# Building a binder against the DsbD N-terminal domain

The target was the N-terminal domain of the thiol:disulfide interchange protein DsbD from an Ignavibacteria bacterium. In well-studied bacterial relatives, this domain passes reducing power to partner proteins outside the inner membrane.

Target sequence: MQLPLRTLATALILVFAAMNAGAQMQSGKEHVTFEKLGQITGSVGQTITVDVKAVIEEGWHTYGLTPTVGPDGLGPEPMTITAGPDTVLVAGKGITIVKGASKHRDEVWGADVEEVAGKVEIKVPLFLPAGLQQGVHNAVITVGFQMCDGQMCLAPEYIDLPIEILINNVRR

The binder was a 79-residue miniprotein made mostly of β-strands.

Starting binder sequence: RNLLLQPAGINSDNTVTVQLFSVDDPRDRSDAVPEATFEVEFDPDLADQSQIVEIELDGGRFLVKRHPNGTIMPLREDQ

Predicted structure:
Amino acid sequence: MQLPLRTLATALILVFAAMNAGAQMQSGKEHVTFEKLGQITGSVGQTITVDVKAVIEEGWHTYGLTPTVGPDGLGPEPMTITAGPDTVLVAGKGITIVKGASKHRDEVWGADVEEVAGKVEIKVPLFLPAGLQQGVHNAVITVGFQMCDGQMCLAPEYIDLPIEILINNVRR
Amino acid sequence: RNLLLQPAGINSDNTVTVQLFSVDDPRDRSDAVPEATFEVEFDPDLADQSQIVEIELDGGRFLVKRHPNGTIMPLREDQ
Repeated sequence: MQLPLRTLATALILVFAAMNAGAQMQSGKEHVTFEKLGQITGSVGQTITVDVKAVIEEGWHTYGLTPTVGPDGLGPEPMTITAGPDTVLVAGKGITIVKGASKHRDEVWGADVEEVAGKVEIKVPLFLPAGLQQGVHNAVITVGFQMCDGQMCLAPEYIDLPIEILINNVRR
Repeated sequence: RNLLLQPAGINSDNTVTVQLFSVDDPRDRSDAVPEATFEVEFDPDLADQSQIVEIELDGGRFLVKRHPNGTIMPLREDQ
């Protein structure tokens, strides 16, 4: 006699809730504060590293940069960091969370999970493409994240962090 | 347009309210439009296991997961 491996539970249905009032989509941006990036100086072809700093509200957390899935192909939404426009900034490899991350084996996911909370510091390598003229250029670093309060996770969202790059090309 | 599902409140140990929104740009939710609100009931006899409820609508297939620790997560079916 073989034992059943597992049973996928199917839960039901439904009710009508509130009818009126502008339902507002709760935003995880209300539970995190990012420090402004300001201006960074560099030269074309250089890699510069920017520190992205944030404070996540007590009782809230997000997940780290590594996509993690369990055996069923399901997992938490990872943080993402991109930069642009590509004519000004290209996000490099080796983005690391140097403060605020903690790792543990999560038996619910069947995977190792990186949880991010509290004071957060992320080092972001940025490539300055060839052909940038000397002077100030505007760019954006975009952080994607999914914010959770320990009982519910909100839908994933993105925040744009403006940054100015002062190109001071060294003559040769 | 893009559809997003988000938990809005836990009504009991096994019941959660979820909301479906439509947005033009998932990066900018200031213009989110509520499309539906419904209640999802999980099986109380399976509370010590992961449970997934599938919600199938004209705009797609949406999954809501309840962890044994009670945490509710929206999952996207995009693979």

All structures and binding outcomes described here are computed predictions, not laboratory measurements.

The site posed a mixed chemical problem. Much of it was greasy: the target's strand L12 to F16, its M25, its V108 and W109, and the stretch from M152 to P156. Such surfaces reward nonpolar side chains that fit closely. Yet the same site exposed backbone groups that can hydrogen-bond, along with acidic residues such as the target's D72, E157 and D160. A binder therefore had to cover grease without burying unpaired charge. The starting design met the site largely through its first and last strands (residues 4 to 10 and 70 to 76), with help from the loop around R27 and R29. Each design below is compared with the current lead, which at first was the starting design.

## 1. I10V/A32M/E39R

I10, on strand 1, packed against the target's Q151 and M152. A32, in a loop, sat on the target's M25, and E39, on strand 3, only grazed the target's L12. The mutations trimmed the first side chain, enlarged the second and reversed the charge of the third.

I10V/A32M/E39R against the target was strongly unfavorable, according to the model. No reliable bound arrangement emerged, so the new contacts cannot be described. Methionine's extra bulk beside the target's M25 may have contributed, but the three mutations were not separated. The lead did not change.

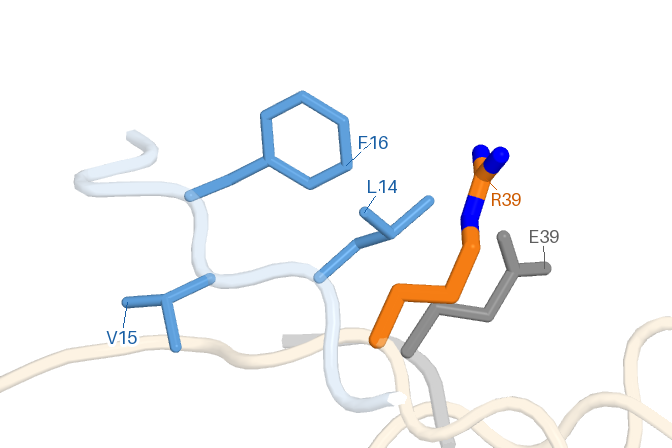
Close-up of E39R, with the old side chain gray, the new one orange, and the target's L14, V15 and F16 blue. Each close-up shows one of several predicted models, with close polar atoms joined by dashes; some don't hold up in repeat predictions, and the text doesn't count them.

## 2. R27H

R27 lay in a loop and packed against the target's Y158. The mutation exchanged a long, charged side chain for a shorter aromatic one.

Swapped into the current lead, R27H was predicted to leave binding about the same. H27 still packed on the target's Y158, and that shared contact probably explains the small effect. The starting design stayed in the lead.

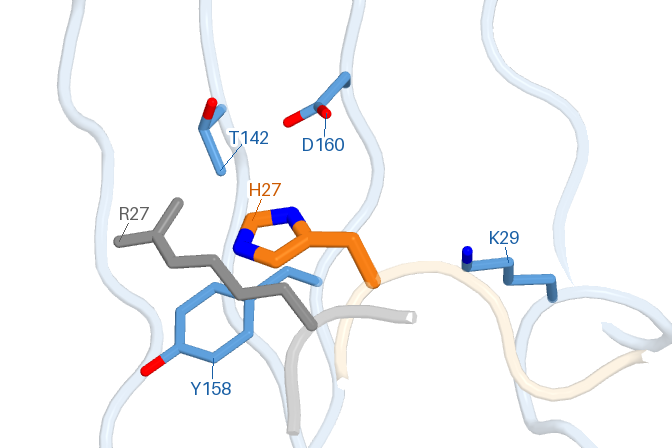
Close-up of R27H beside the target's K29, T142, Y158 and D160.

## 3. E41R/H67L/P74F

E41, on strand 3, had no steady contact with the target. H67, on strand 5, packed against the target's V108 and W109, and P74, on strand 6, against its C153.

Adding E41R/H67L/P74F to the binder was expected to make binding weaker. The model gave no dependable pose, so contacts offer no explanation. Phenylalanine is much larger than proline and may have crowded the target's C153, though any of the three could be responsible. The lead was kept.

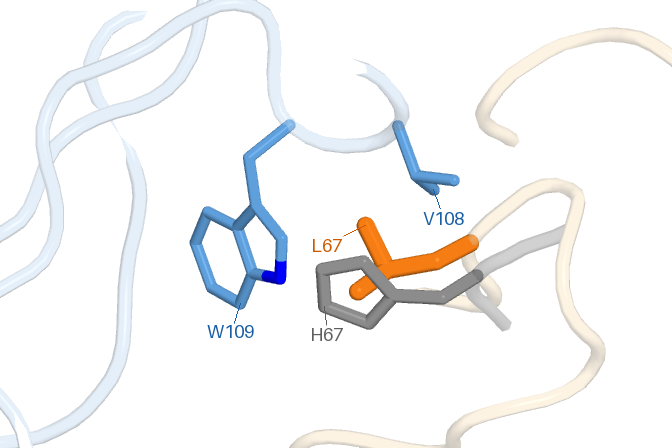
Close-up of H67L beside the target's V108 and W109.

## 4. L5D/K65L/I72Q

L5, on strand 1, lightly touched the target's A155, while K65, on strand 5, skimmed its V108 and W109. I72, on strand 6, did more: its backbone paired with the backbones of the target's Q151 and C153, and its side chain packed on M152.

Seemingly, this variant's affinity for the target was much lower than the current lead's, as modelled. Its bound pose could not be trusted. Placing a charged and a polar side chain near nonpolar target residues is a plausible cause, but the mutations arrived together. The lead stood.

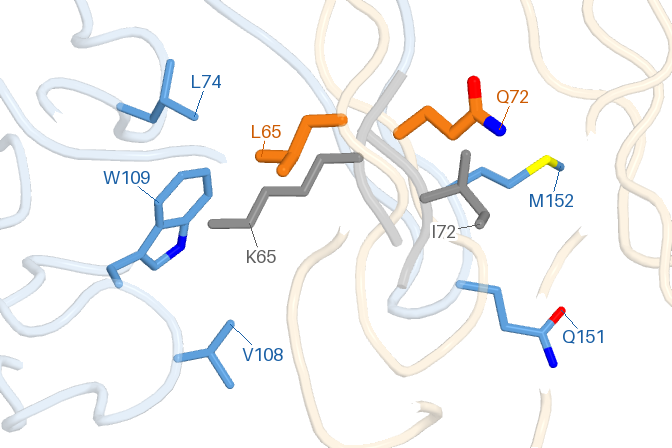
Close-up of I72Q and K65L, with the variant laid onto the earlier design's pose, beside the target's L74, V108, W109, Q151 and M152.

## 5. I10F/F38L/I72A

This design returned to two positions already seen. I10 packed on the target's Q151 and M152, and I72 combined backbone pairing to Q151 and C153 with packing on M152. F38, on strand 3, had no steady target contact.

I10F/F38L/I72A against the target was unfavorable in the prediction. Again, the model settled on no convincing pose. Alanine at 72 probably left less nonpolar surface for the target's M152, although its effect was not isolated. The lead remained as before.

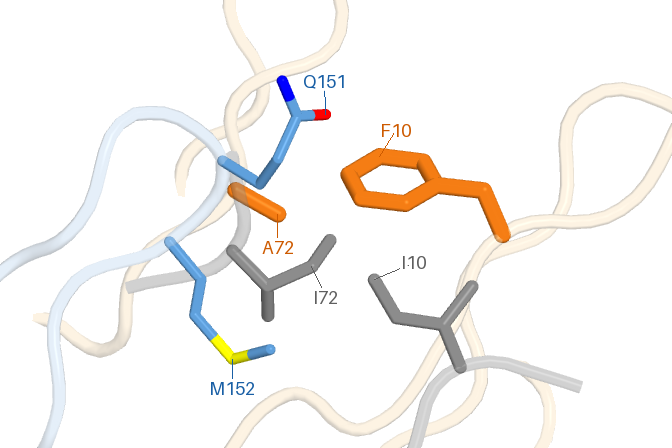
Close-up of I72A and I10F beside the target's Q151 and M152.

## 6. P7F/P74G/R76N

P7, on strand 1, packed on the target's M152, and P74, on strand 6, on its C153. R76, at the end of strand 6, formed a salt bridge with the target's E77.

Swapped into the current lead, P7F/P74G/R76N impaired predicted binding. The new interface was not modelled confidently. Asparagine is neutral and cannot replace arginine's salt bridge, which may be part of the story, but the two proline changes could matter as much. The starting design still led.

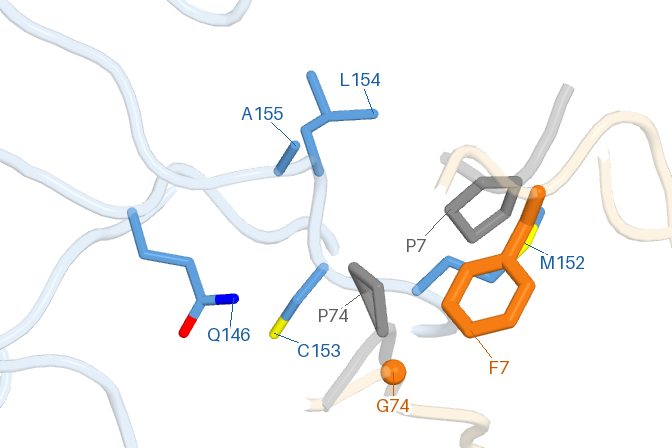
Close-up of P7F and P74G beside the target's Q146, M152, C153, L154 and A155.

## 7. T37E/E39V/L75F

T37 and E39, both on strand 3, grazed the target's V15 and L12 respectively. L75, on strand 6, packed against the target's L74.

Adding T37E/E39V/L75F to the binder was expected to make binding tighter. E37 now packed on the target's M19, V39 paired backbone to backbone with L14, and F75 kept its contact with L74, which I52 also joined. Replacing a charge with nonpolar valine probably suited the greasy target strand, but credit cannot be divided among the three. This design became the current lead.

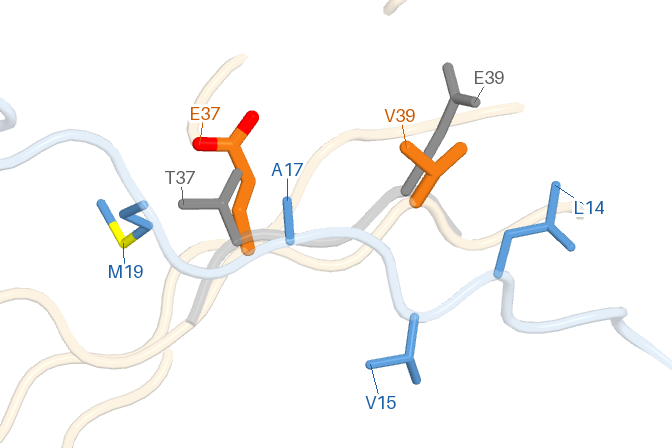
Close-up of T37E and E39V beside the target's L14, V15, A17 and M19.

## 8. L4V/R27H/H67A

L4, on strand 1, packed on the target's M25, and R27 on its Y158. In this lead, H67 packed on the target's V108, and its side chain hydrogen-bonded to the backbone of E107.

Seemingly, this variant's predicted affinity for the target was higher than the current lead's. V4 still covered the target's M25, and A67 still touched V108. H27 packed on Y158 and D160, hydrogen-bonded to D160, and used its own backbone to bond with K29. Q6 gained packing on the target's A155 as R29 lost it. The polar contacts at H27 may have helped, yet R27H alone had made little difference to the starting design, so the source of the gain is open. This design took over the lead.

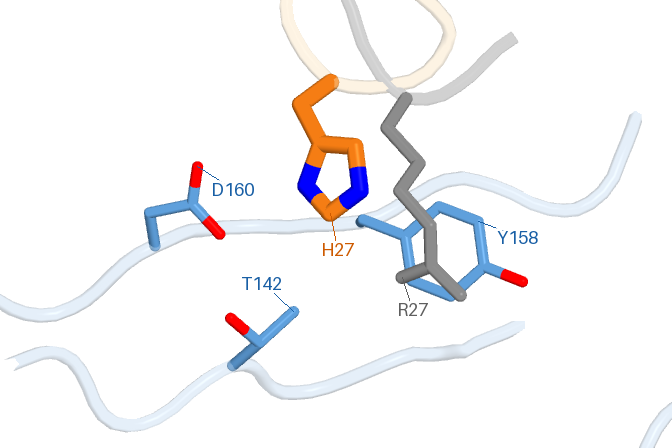
Close-up of R27H beside the target's T142, Y158 and D160.

## 9. P7K

P7, on strand 1, packed on the target's M152. The mutation replaced a compact nonpolar residue with a long, positively charged one.

P7K against the target was strongly unfavorable, the model predicted. K7 still lay on the target's M152, but its neighbor Q6 lost its contacts with L154 and A155, including a side-chain hydrogen bond to the backbone of A155. Q6 turned instead to the target's Q24 and Q26, and F21 picked up M19. Lysine's charge was probably a poor match for this nonpolar spot. The lead was unchanged.

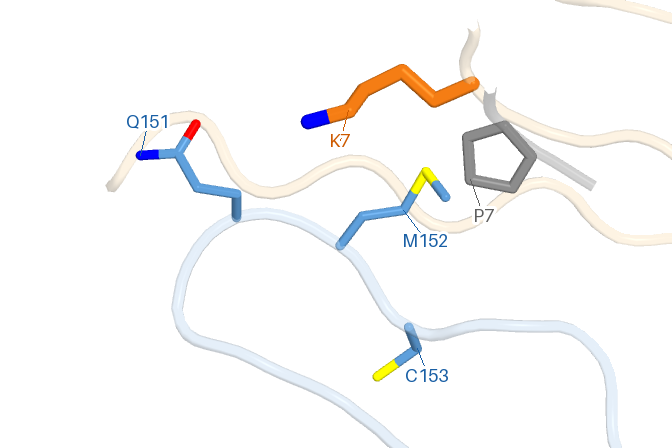
Close-up of P7K beside the target's Q151, M152 and C153.

## 10. E37A/F42L/L46M

E37, on strand 3, brushed the target's F16 and A18. F42 and L46, both in loops, packed on the target's A11 and A9.

Swapped into the current lead, E37A/F42L/L46M was predicted to impair binding severely. A37 made only light contacts, L42 lost the target altogether, and M46 moved to T7. Farther away, Q6 gave up the target's A155 and H27 gave up D160. Leucine's smaller, non-aromatic side chain may explain the lost contact at 42, but not necessarily the whole decline. The lead held.

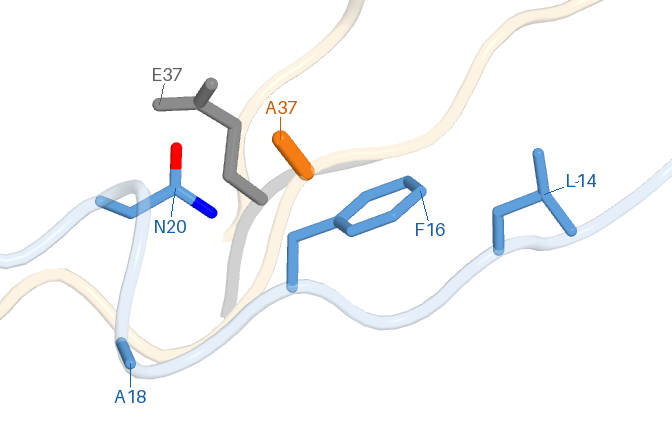
Close-up of E37A beside the target's L14, F16, A18 and N20.

## 11. V40A

V40, on strand 3, lightly touched the target's L12. The mutation cut its side chain back while keeping it nonpolar.

Adding V40A to the binder should have made binding no different, by the model's estimate. A40 brushed the same target residue. With so little contact at the outset, there was probably little to lose. The lead stayed in place.

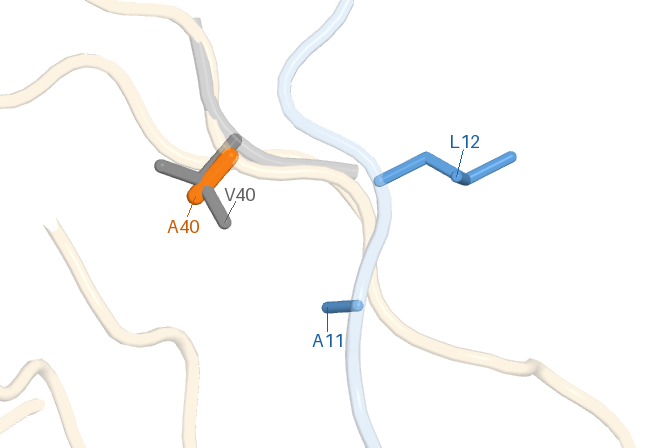
Close-up of V40A beside the target's A11 and L12.

## 12. E35M/V39E/Q51L

E35, on strand 3, grazed the target's M19, and Q51, on strand 4, its A9. V39 paired through its backbone with the target's L14. V39E restored the starting residue.

Seemingly, this variant's affinity for the target was about the same as the current lead's, in the prediction. M35 still grazed M19, L51 shifted to T10, and E39 touched I13, L14 and V15 only lightly. E37 gained backbone pairing with the target's A17, while E41 lost its pairing with L12. F38 exchanged V15 for F16, F21 gained M19, and V53 lost A11. These gains and losses probably offset one another. The lead was not replaced.

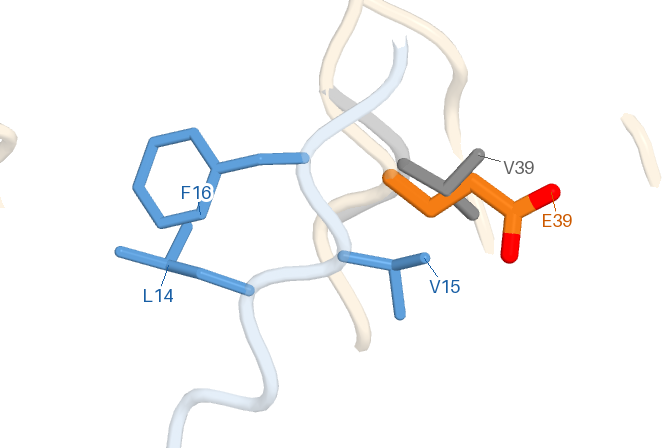
Close-up of V39E beside the target's L14, V15 and F16.

## 13. M73I

M73, on strand 6, packed on the target's V108, W109 and C153. The mutation kept the position nonpolar but made the side chain more compact.

M73I against the target was favorable, as predicted. I73 kept W109 and C153, let go of V108, and P7 gained a contact with the target's C153. The more compact side chain probably fitted better there. With only one mutation, the improvement belongs to this position. The design became the current lead.

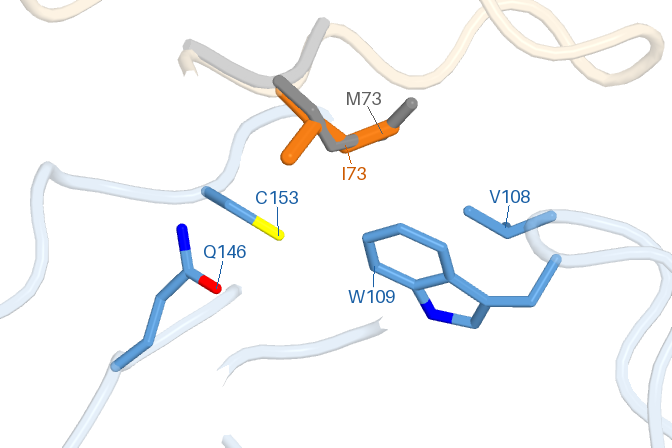
Close-up of M73I beside the target's V108, W109, Q146 and C153.

## 14. Q19Y/F38W/A67Y

Q19, on strand 2, had no steady target contact. F38 packed on the target's I13 and V15, and A67 on its V108.

Swapped into the current lead, Q19Y/F38W/A67Y greatly impaired predicted binding. Y19 reached the target's A23 and Y67 packed on W109, but W38 merely skimmed V15 and F16. The whole pose shifted: Q6 lost its hydrogen bond to the backbone of A155, P7 lost C153, and I52 lost L74. Three bulkier aromatic side chains probably demanded more room than the interface had, though no single one can be blamed. The lead survived.

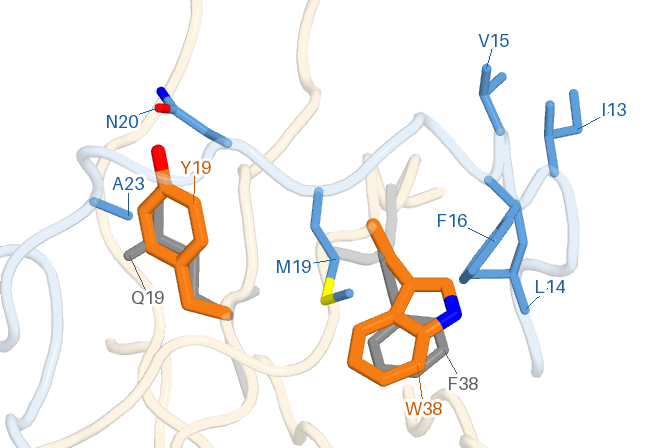
Close-up of F38W and Q19Y beside the target's I13, L14, V15, F16, M19, N20 and A23.

## 15. G70T

G70, at the start of strand 6, just touched the target's Q151. The mutation gave this position a side chain.

Adding G70T to the binder was expected to make binding much weaker. T70 touched Q151 as lightly as before, while distant H27 lost its backbone bond to the target's K29 and its packing on D160. The local contacts do not explain so large a drop; the added bulk may have disturbed the binder itself. The lead was retained.

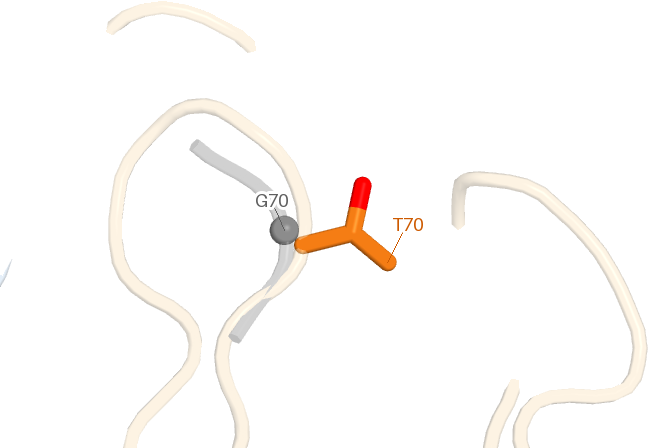
Close-up of G70T, with no target residue close enough to be drawn.

## 16. Q19R

Q19 still had no steady contact with the target. Here it was exchanged for a longer, positively charged residue.

Seemingly, the Q19R variant's modelled affinity for the target was the same as the current lead's, or nearly so. R19 packed on the target's A23, and S50 formed a hydrogen bond with D72, but P7 lost C153. The changes probably balanced out. The lead carried on.

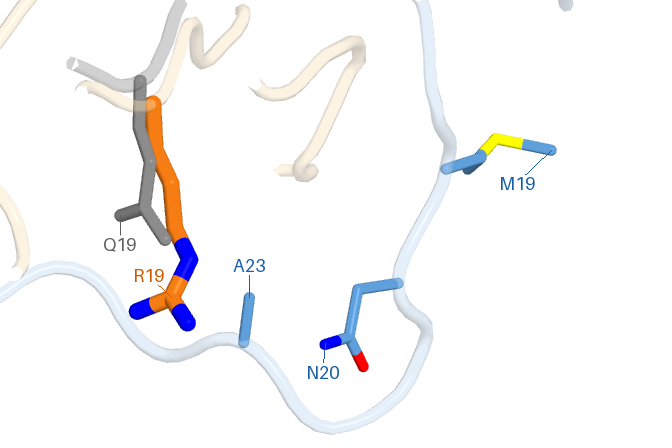
Close-up of Q19R beside the target's M19, N20 and A23.

## 17. E37S/S50A/F75I

E37 paired through its backbone with the target's F16. S50, in a loop, grazed the target's D72, and F75 packed on L74 and W109.

E37S/S50A/F75I against the target was unfavorable, in the model's view. S37 and A50 had no steady target contact, whereas I75 still packed on L74 and W109. Losing the aromatic ring at 75 may have weakened that packing, but the loss at 37 is an equally good suspect. The lead was left as it was.

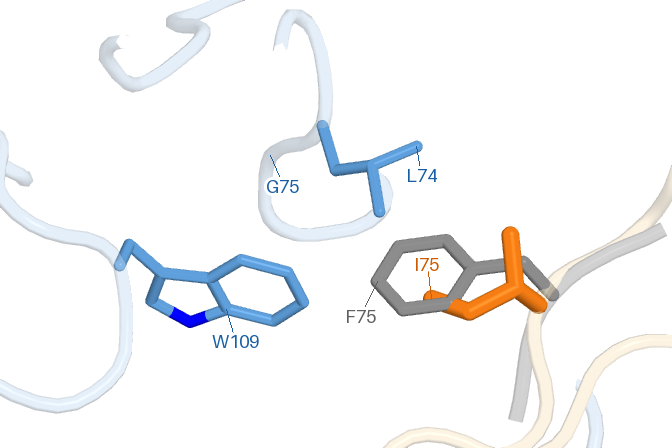
Close-up of F75I beside the target's L74, G75 and W109.

## The overall best design

The best design was the one reached with M73I. It carried L4V, R27H, T37E, E39V, H67A, M73I and L75F, and its predicted binding was far better than the starting design's.

Final binder sequence: RNLVLQPAGINSDNTVTVQLFSVDDPHDRSDAVPEAEFVVEFDPDLADQSQIVEIELDGGRFLVKRAPNGTIIPFREDQ

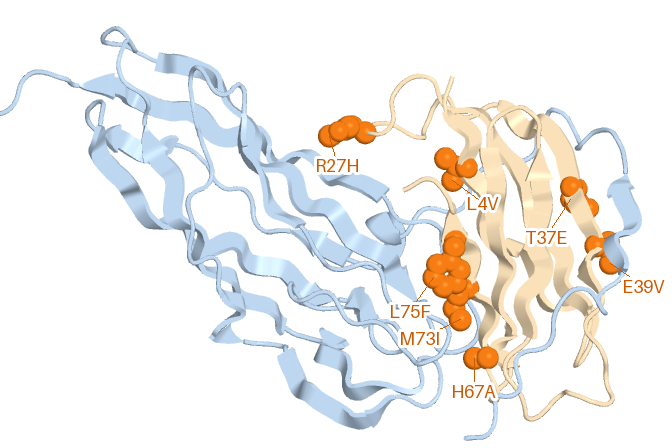
The whole final complex, with the target pale blue, the binder pale orange, and the side chains that differ from the start shown as orange spheres.

## What this target wants from a binder

The predictions favor a nonpolar, closely fitted strand 6. Isoleucine at 73 has the clearest support, and glycine at 70 should stay. Isoleucine at 72, proline at 74 and phenylalanine at 75 also look worth keeping, though the evidence for them comes from grouped mutations. T71 was never varied; its side chain bonds to the backbone of the target's G150.

On strand 1, position 7 calls for a compact nonpolar residue such as proline, and lysine should be avoided. Valine at 4 and isoleucine at 10 fit the same nonpolar pattern, with less certainty. Q6, also untested, is predicted to bond through its side chain to the backbones of the target's Q26 and A155.

Strand 3 lines up with the target's L12 to F16 through backbone pairing at 37, 39 and 41. Glutamate at 37 is the safer choice, since alanine and serine appeared only in weaker groups. Position 39 seems to accept valine or glutamate, and position 40 tolerates alanine.

At the edges, position 27 can be arginine or histidine, and position 19 accepts arginine. Small alanine at 67 looks preferable to leucine or tyrosine, but only from grouped results. K65 is best kept for its predicted salt bridge with the target's D72. Above all, the predictions warn against putting charge into the nonpolar core or bulk where the fit is already close.